Fitting a minibinder to the strands of FliL

How does a small helical protein hold on to a surface that mixes aromatic rings, exposed backbone and charged side chains? It must cover the greasy parts without stranding the polar ones. That is the problem posed by this site on the flagellar protein FliL from Methylomarinum.

The target sequence, possibly one domain of the protein: MLLLIIAGGVAVFFIKDKSVLKGDGSEALGQQAHADENAEATAQEFIYYELEQPLRVNFPKGSSANLIEIRVAFLVDHEEAEEALEKHEPMIINNLLMTISAAGADKLKLTEGKNELRAKILEETGKVMKKMTGKNAVKEIFFTAFVMQ

The starting minibinder, 69 residues long: NEEIELAKKYYPEKVAFLLAEIKKLEAAIAAADDDDPEARRKKAKRRKQIEILRAILRYYYREILKELQ

The predicted pose of the binder on its target:
């Protein structure tokens, strides 16, 4: 089965699902009565920060695509982490542009390559967040756009 | 709508999570005291949160279309 599907918000989700019948220490997702979580969500509210700029990369001539445009959103669980993402977005974008370029067009056309890219984006952004705030506060990343031409 | 139903068919757990997050935000918006400036600011932020969550759902829908082609 696709373990790499876990890399997204699913990774946080799956960790809590492993203990769903337990419910101990789990956030609203671990208890999983989705429809009834709105009262408990007021105690814990996830924050989604989408990068202001898309990540656009041109690939070398002869690649299987000419360019890629990716938009990324991050899941964090407190406002300080969101503010740090916003503050350091230019550095995060620059790091991610190099990461995407190094992955190459052929890999990024495949689901496995997209999952690997998600894992790498999470890792690279987590390093920036740990350096700037003292801990890796990024829980998950999501694509909001992924276009290859 | 049709896009959400297709996404539910192929990514049921991810779609369920995203829809639950949207529902929580919508409930918080509905409960907000519009006379409180801080509540209005949070309301505006929560609407932006919903827009992001819906964009994630659209990503999954587009991935399904690619696989069906």
């Amino acid at each position: 089965m696709l373990l790499l599907i876990i890399a997204g918000g699913v990774a946080v989700f799956f960790i809590k699902d492993k203990s769903v019948l337990k419910g101990d220490g789990s956030e609203a997702l671990g208890q999983q009565a989705h429809a009834d979580e709105n009262a408990e969500a007021t105690a814990q509210e996830f924050i989604y920060y989408e990068l202001e700029q898309p990540l656009r990369v041109n690939f070398p001539k002869g690649s299987s695509a000419n360019l890629i445009e990716i938009r990324v959103a991050f899941l964090v669980d407190h406002e300080e982490a969101e503010e740090a993402l916003e503050k350091h977005e230019p550095m995060i974008i620059n790091n991610l542009l190099m990461t995407i370029s190094a992955a190459g067009a052929d890999k990024l056309k495949l689901t496995e390559g997209k999952n690997e890219l998600r894992a790498k984006i999470l890792e690279e952004t987590g390093k920036v967040m740990k350096k700037m705030t003292g801990k890796n506060a990024v829980k998950e990343i999501f694509f909001t756009a992924f276009v290859m031409q | 709508n049709e896009e959400i139903e297709l996404a539910k068919k192929y990514y049921p757990e991810k779609v369920a999570f995203l829809l639950a997050e949207i529902k929580k935000l919508e409930a918080a918006i509905a409960a907000a005291d519009d006379d409180d400036p801080e509540a209005r600011r949070k309301k505006a932020k929560r609407r932006k949160q919903i827009e992001i969550l819906r964009a994630i759902l659209r990503y999954y829908y587009r991935e399904i279309l690619k696989e069906l082609q």

Every structure and every effect on binding described here is a computed prediction, not a measurement.

At the outset, the binder's second and third helices lie against target strands bearing Tyr48, Phe142 and Phe146, with salt bridges to target Glu45, Glu82 and Lys114. Each mutant is compared with the parent, meaning the best design so far.

We begin in the second helix with L25K, which is predicted to improve binding. Leucine only grazes target Glu45. Lysine forms a salt bridge with it, hydrogen-bonds to the target backbone at Phe46 and lies against Tyr48, as the binder shifts. A long chain with a charged tip seems well suited to an aromatic patch with an acidic rim. This mutant becomes the parent.

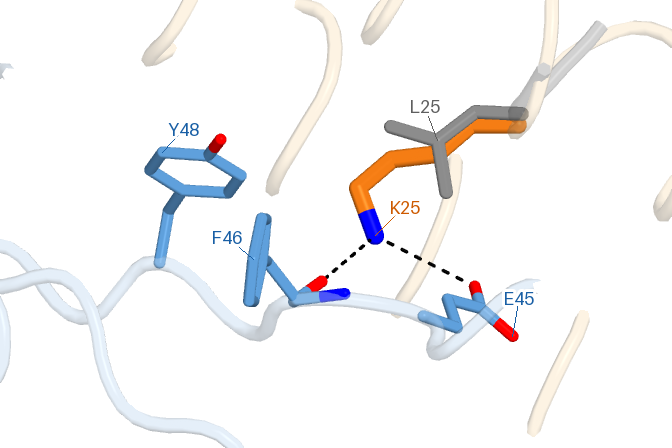
L25K beside target Glu45, Phe46 and Tyr48, with the old side chain gray, the new one orange and the target's residues blue. Dashes in these pictures mark polar contacts in a single prediction; the discussion ignores those that don't recur across predictions.

I52V/I56V, in the third helix, is a better predicted binder. Position 52 gives up target Tyr48 and Tyr49 but keeps Glu50, while position 56 stays on target Phe142. Shorter side chains may let the helix settle differently, though the contacts alone do not explain the gain. Both changes carry forward.

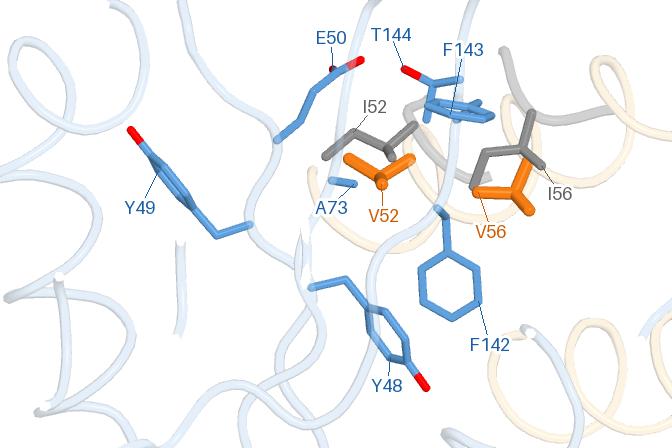
I52V/I56V near target Tyr48, Tyr49, Glu50 and Phe142.

L53Y is predicted to impair binding severely. Leucine rests on target Tyr48. Tyrosine also touches it and adds a hydrogen bond to its backbone, but the binder adopts a different pose. The ring is probably too bulky for the original fit, and Leu53 stays.

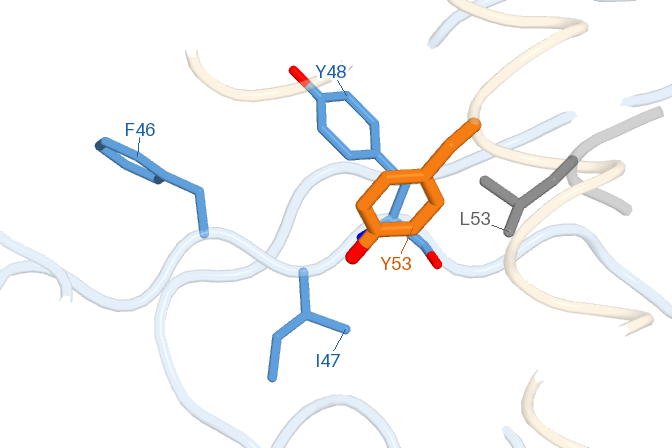
L53Y with target Phe46, Ile47 and Tyr48.

K14E leaves predicted binding about the same. This second-helix residue trades contact with target Asp17 for Ala11 and Phe14, including a backbone hydrogen bond to Ala11. Either charge appears acceptable here, and the parent stands.

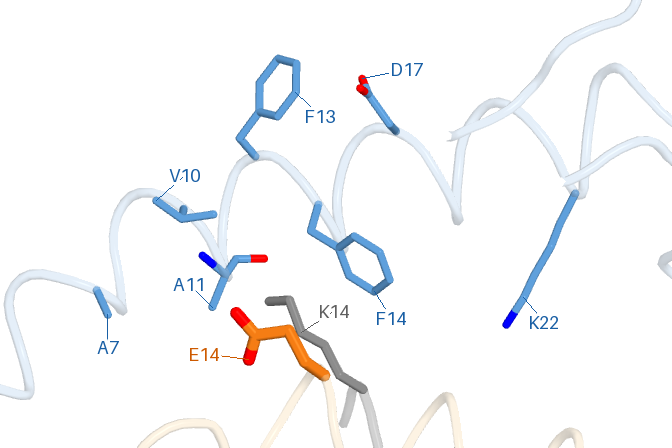
K14E among target Ala11, Phe14 and Asp17.

K42V, in the third helix, is expected neither to help nor to hurt. Lysine merely brushes target Glu79, and valine finds no lasting partner, so there is apparently little to lose. The change is not kept.

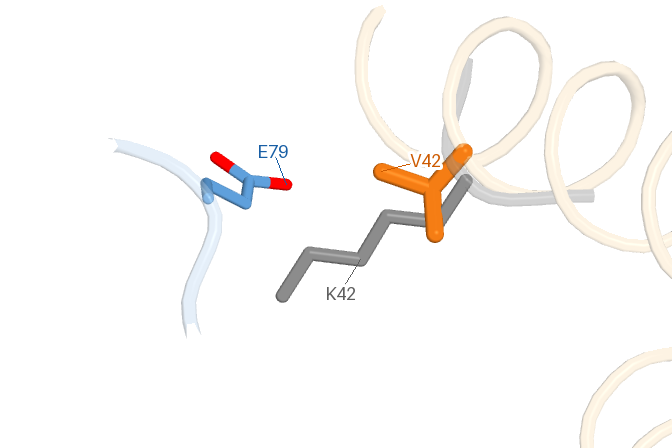
K42V near target Glu79.

F17I/Q49K is a much poorer predicted binder. Phe17 covers target Phe46 and Leu75, whereas isoleucine reaches only Phe46. Gln49 lies on target Ile47 and Tyr48 and hydrogen-bonds to the latter's backbone; lysine instead pairs with Glu82, in a different pose. The new salt bridge evidently does not compensate, but we cannot divide the blame.

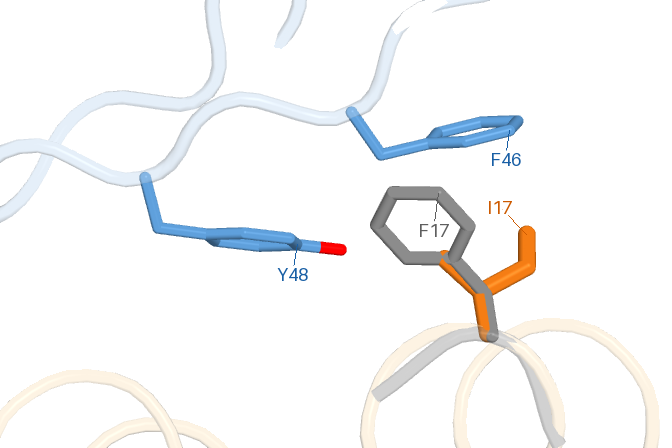
F17I near target Phe46 and Tyr48, with the old binder laid onto the new pose.

K25R is predicted to diminish binding. Arginine keeps the bridge to target Glu45 and the backbone bond to Phe46, but loses the packing on Tyr48. Binder Glu21 and Val52 lose contacts too. Charge alone seems insufficient: lysine's slimmer shape probably matters, and it stays.

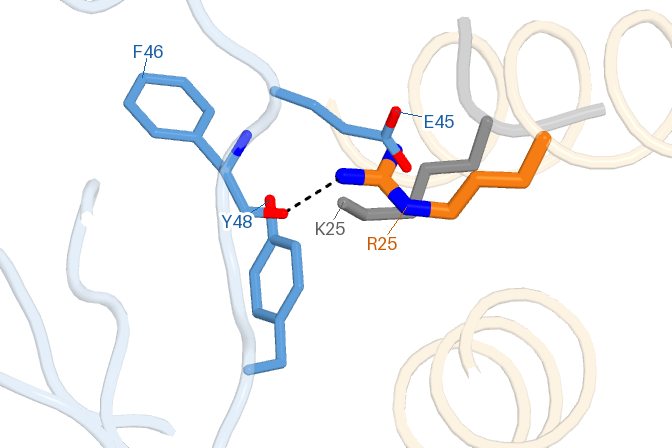
K25R beside target Glu45, Phe46 and Tyr48.

E21V/V56T is expected to hurt badly. From the second helix, Glu21 lies on target Phe46 and Tyr48 and hydrogen-bonds to the tyrosine; valine does none of this. Thr56 remains on target Phe142 and makes its own bond to Tyr48, while binder Lys25 slips off that ring. Losing the glutamate is a plausible cause, as is putting a hydroxyl on a greasy patch.

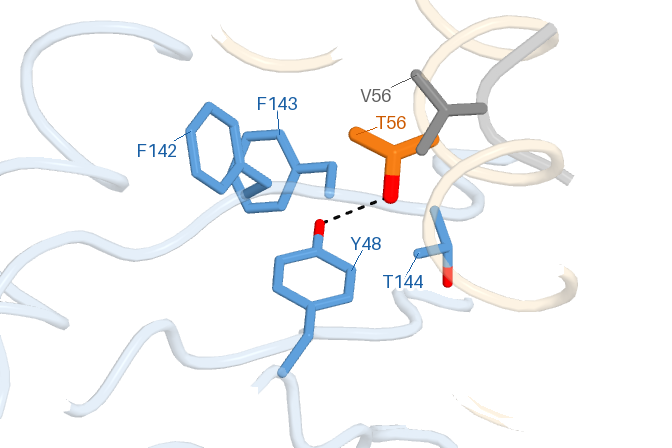
V56T with target Tyr48, Phe142, Phe143 and Thr144.

With K14E/Q49G, predicted binding hardly moves. Glu14 leaves target Asp17 and only skims Ala7, and glycine gives up all of Gln49's contacts. Binder Arg46, Val52 and Tyr59 gain packing as the pose shifts, which may compensate. So Gln49 looks dispensable in this setting, although the parent is retained.

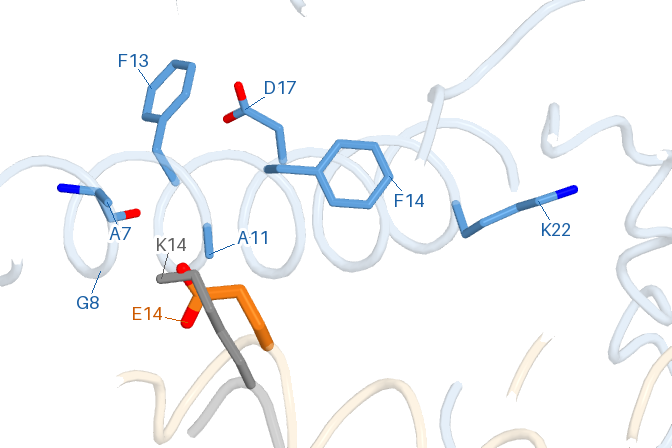
K14E near target Ala7, Ala11, Phe14 and Asp17.

The E63Y mutant is a poorer predicted binder. Late in the third helix, glutamate forms a salt bridge with target Lys114. Tyrosine instead touches target Asp24 and hydrogen-bonds to Thr111, while binder Tyr59 loses its bond to target Arg118 and binder Glu67 its bond to Thr111. This basic patch appears to prefer an acid.

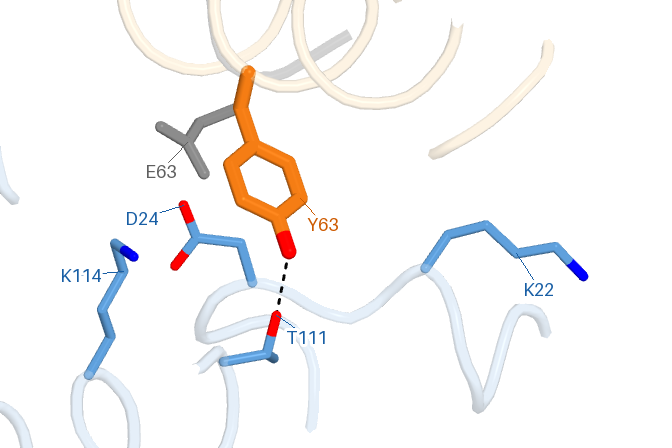
E63Y among target Asp24, Thr111 and Lys114.

E21Y is predicted to impair binding sharply. The glutamate's hold on target Phe46 and Tyr48 gives way to a model with no reliable placement, so we have no new contacts to read. This single change does suggest that a large ring cannot stand in for Glu21.

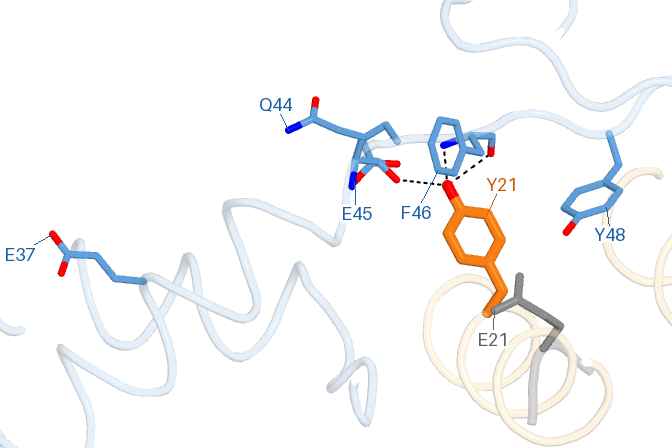
E21Y near target Glu45, Phe46 and Tyr48.

K14M/A55H/Y59F is expected to hurt. Met14 leaves target Asp17 without finding another partner. In the third helix, His55 stays on target Thr144 and adds a hydrogen bond to Glu50. Phe59 lies along the target from Phe143 to Phe146 but, lacking a hydroxyl, cannot bond to Arg118. That loss or extra bulk at 55 could be responsible; the changes are not separated.

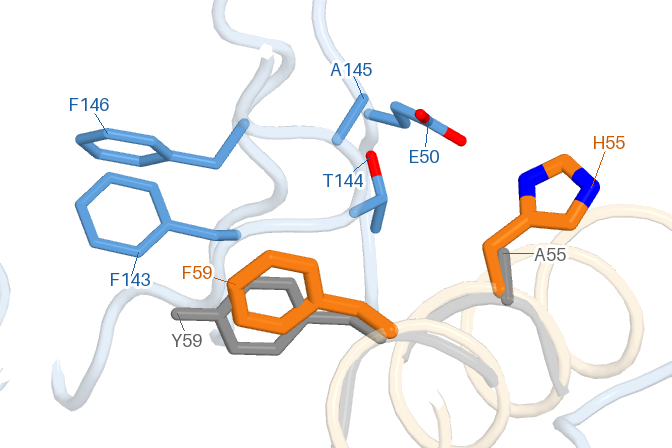
Y59F and A55H with target Glu50 and Phe143 through Phe146, with the old binder laid onto the new pose.

E13K/K25R/L53H gives a far poorer predicted binder. In the parent, Glu13 has no steady partner, while Lys25 and Leu53 both rest on target Tyr48. The mutant cannot be placed with confidence. The result echoes the earlier substitutions at 25 and 53, without isolating either.

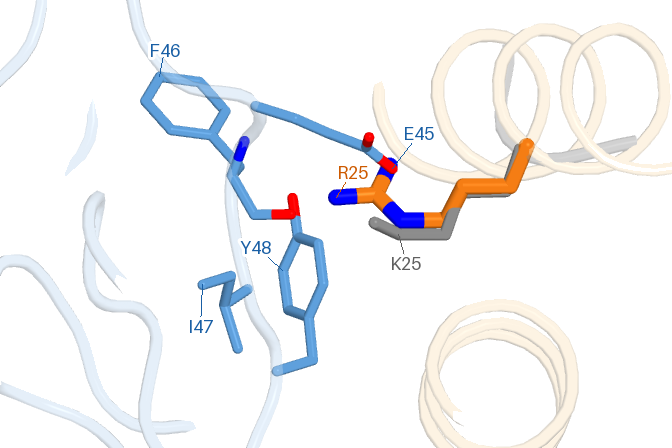
K25R near target Glu45, Phe46 and Tyr48, with the mutant laid onto the parent's pose.

A16Q/Q49M/E63D is predicted to diminish binding. Position 16 stays clear of the target. Met49 keeps the packing on target Ile47 and Tyr48 without the backbone bond, and Asp63 keeps the bridge to Lys114 without the packing. Since glycine was tolerated at 49, the shorter acid is a reasonable suspect, though unproven.

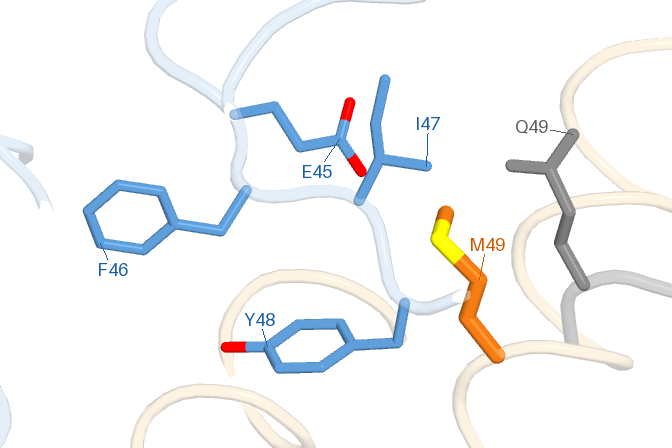
Q49M beside target Ile47 and Tyr48.

For E21D/V52A/A55R, the prediction is a much poorer binder. Asp21 retains its contacts with target Phe46 and Tyr48, and Ala52 still touches Glu50. Arg55 stays on target Thr144 and even adds a salt bridge to Glu50. The contacts do not explain the loss; altered side-chain lengths may spoil the fit as the binder shifts.

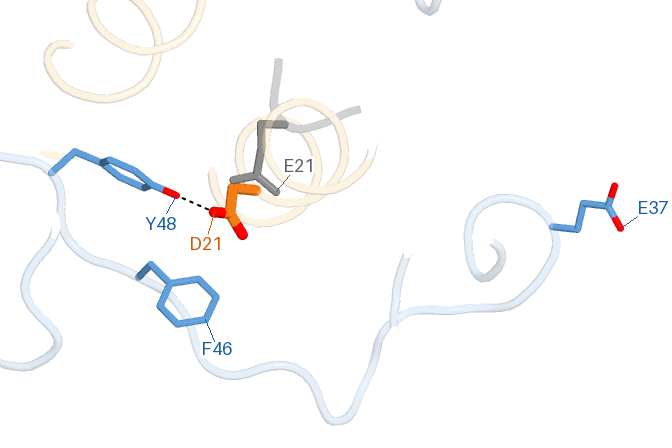
E21D near target Glu37, Phe46 and Tyr48.

V15A/K43S/A55G is predicted to boost binding. Positions 15 and 43 have no steady target contact before or after. Alanine at 55 sits on target Thr144, whereas glycine barely meets it and Phe143. The binder shifts, and its Tyr10, Tyr11 and Lys14 gain contacts with target Val20, Lys18 and Phe13, respectively. Less bulk may permit this seating, but the credit is shared. All three changes are kept.

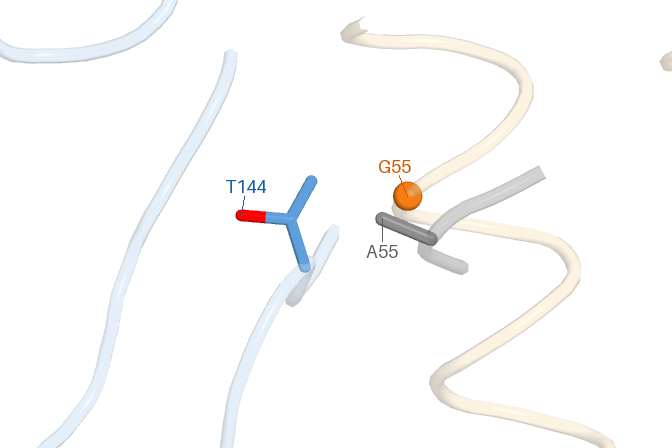
A55G beside target Thr144.

That makes L25K/I52V/I56V/V15A/K43S/A55G the best design overall, a far better predicted binder than the start, with a confidently modelled interface.

Its sequence: NEEIELAKKYYPEKAAFLLAEIKKKEAAIAAADDDDPEARRKSAKRRKQIEVLRGVLRYYYREILKELQ

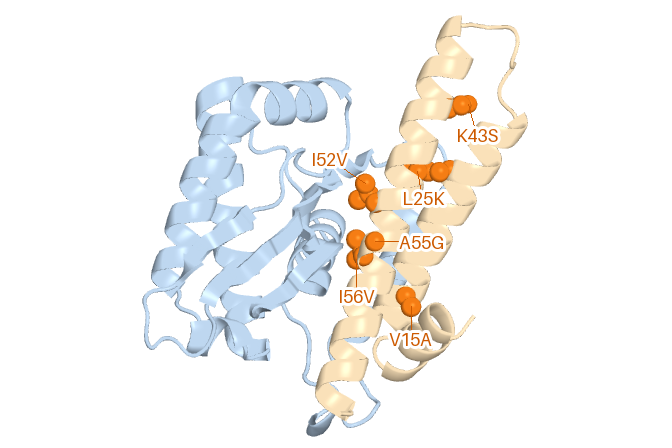
The final complex, with the target pale blue, the binder pale orange and side chains that differ from the start as orange spheres.

So what does this target want? The predictions favor a close fit around its Tyr48: on the binder, glutamate at 21 to hydrogen-bond with it, lysine at 25 to cross it and reach target Glu45, and leucine at 53 to rest on it. Further along the third helix they favor small residues, valine at 52 and 56 and glycine at 55, though these were tested only in combinations. Binder Glu63 suits target Lys114. With less direct evidence, binder Phe17 suits the greasy Phe46 and Leu75, and binder Tyr59 offers both a ring for Phe143 and Phe146 and a hydroxyl for Arg118.

Binder positions 14, 42 and, in one setting, 49 look more forgiving. The predictions disfavor tyrosine at 21, 53 or 63, arginine at 25, and the combinations that enlarge 55. On this surface, an added hydrogen bond or salt bridge is not expected to pay if it disturbs how the helices sit.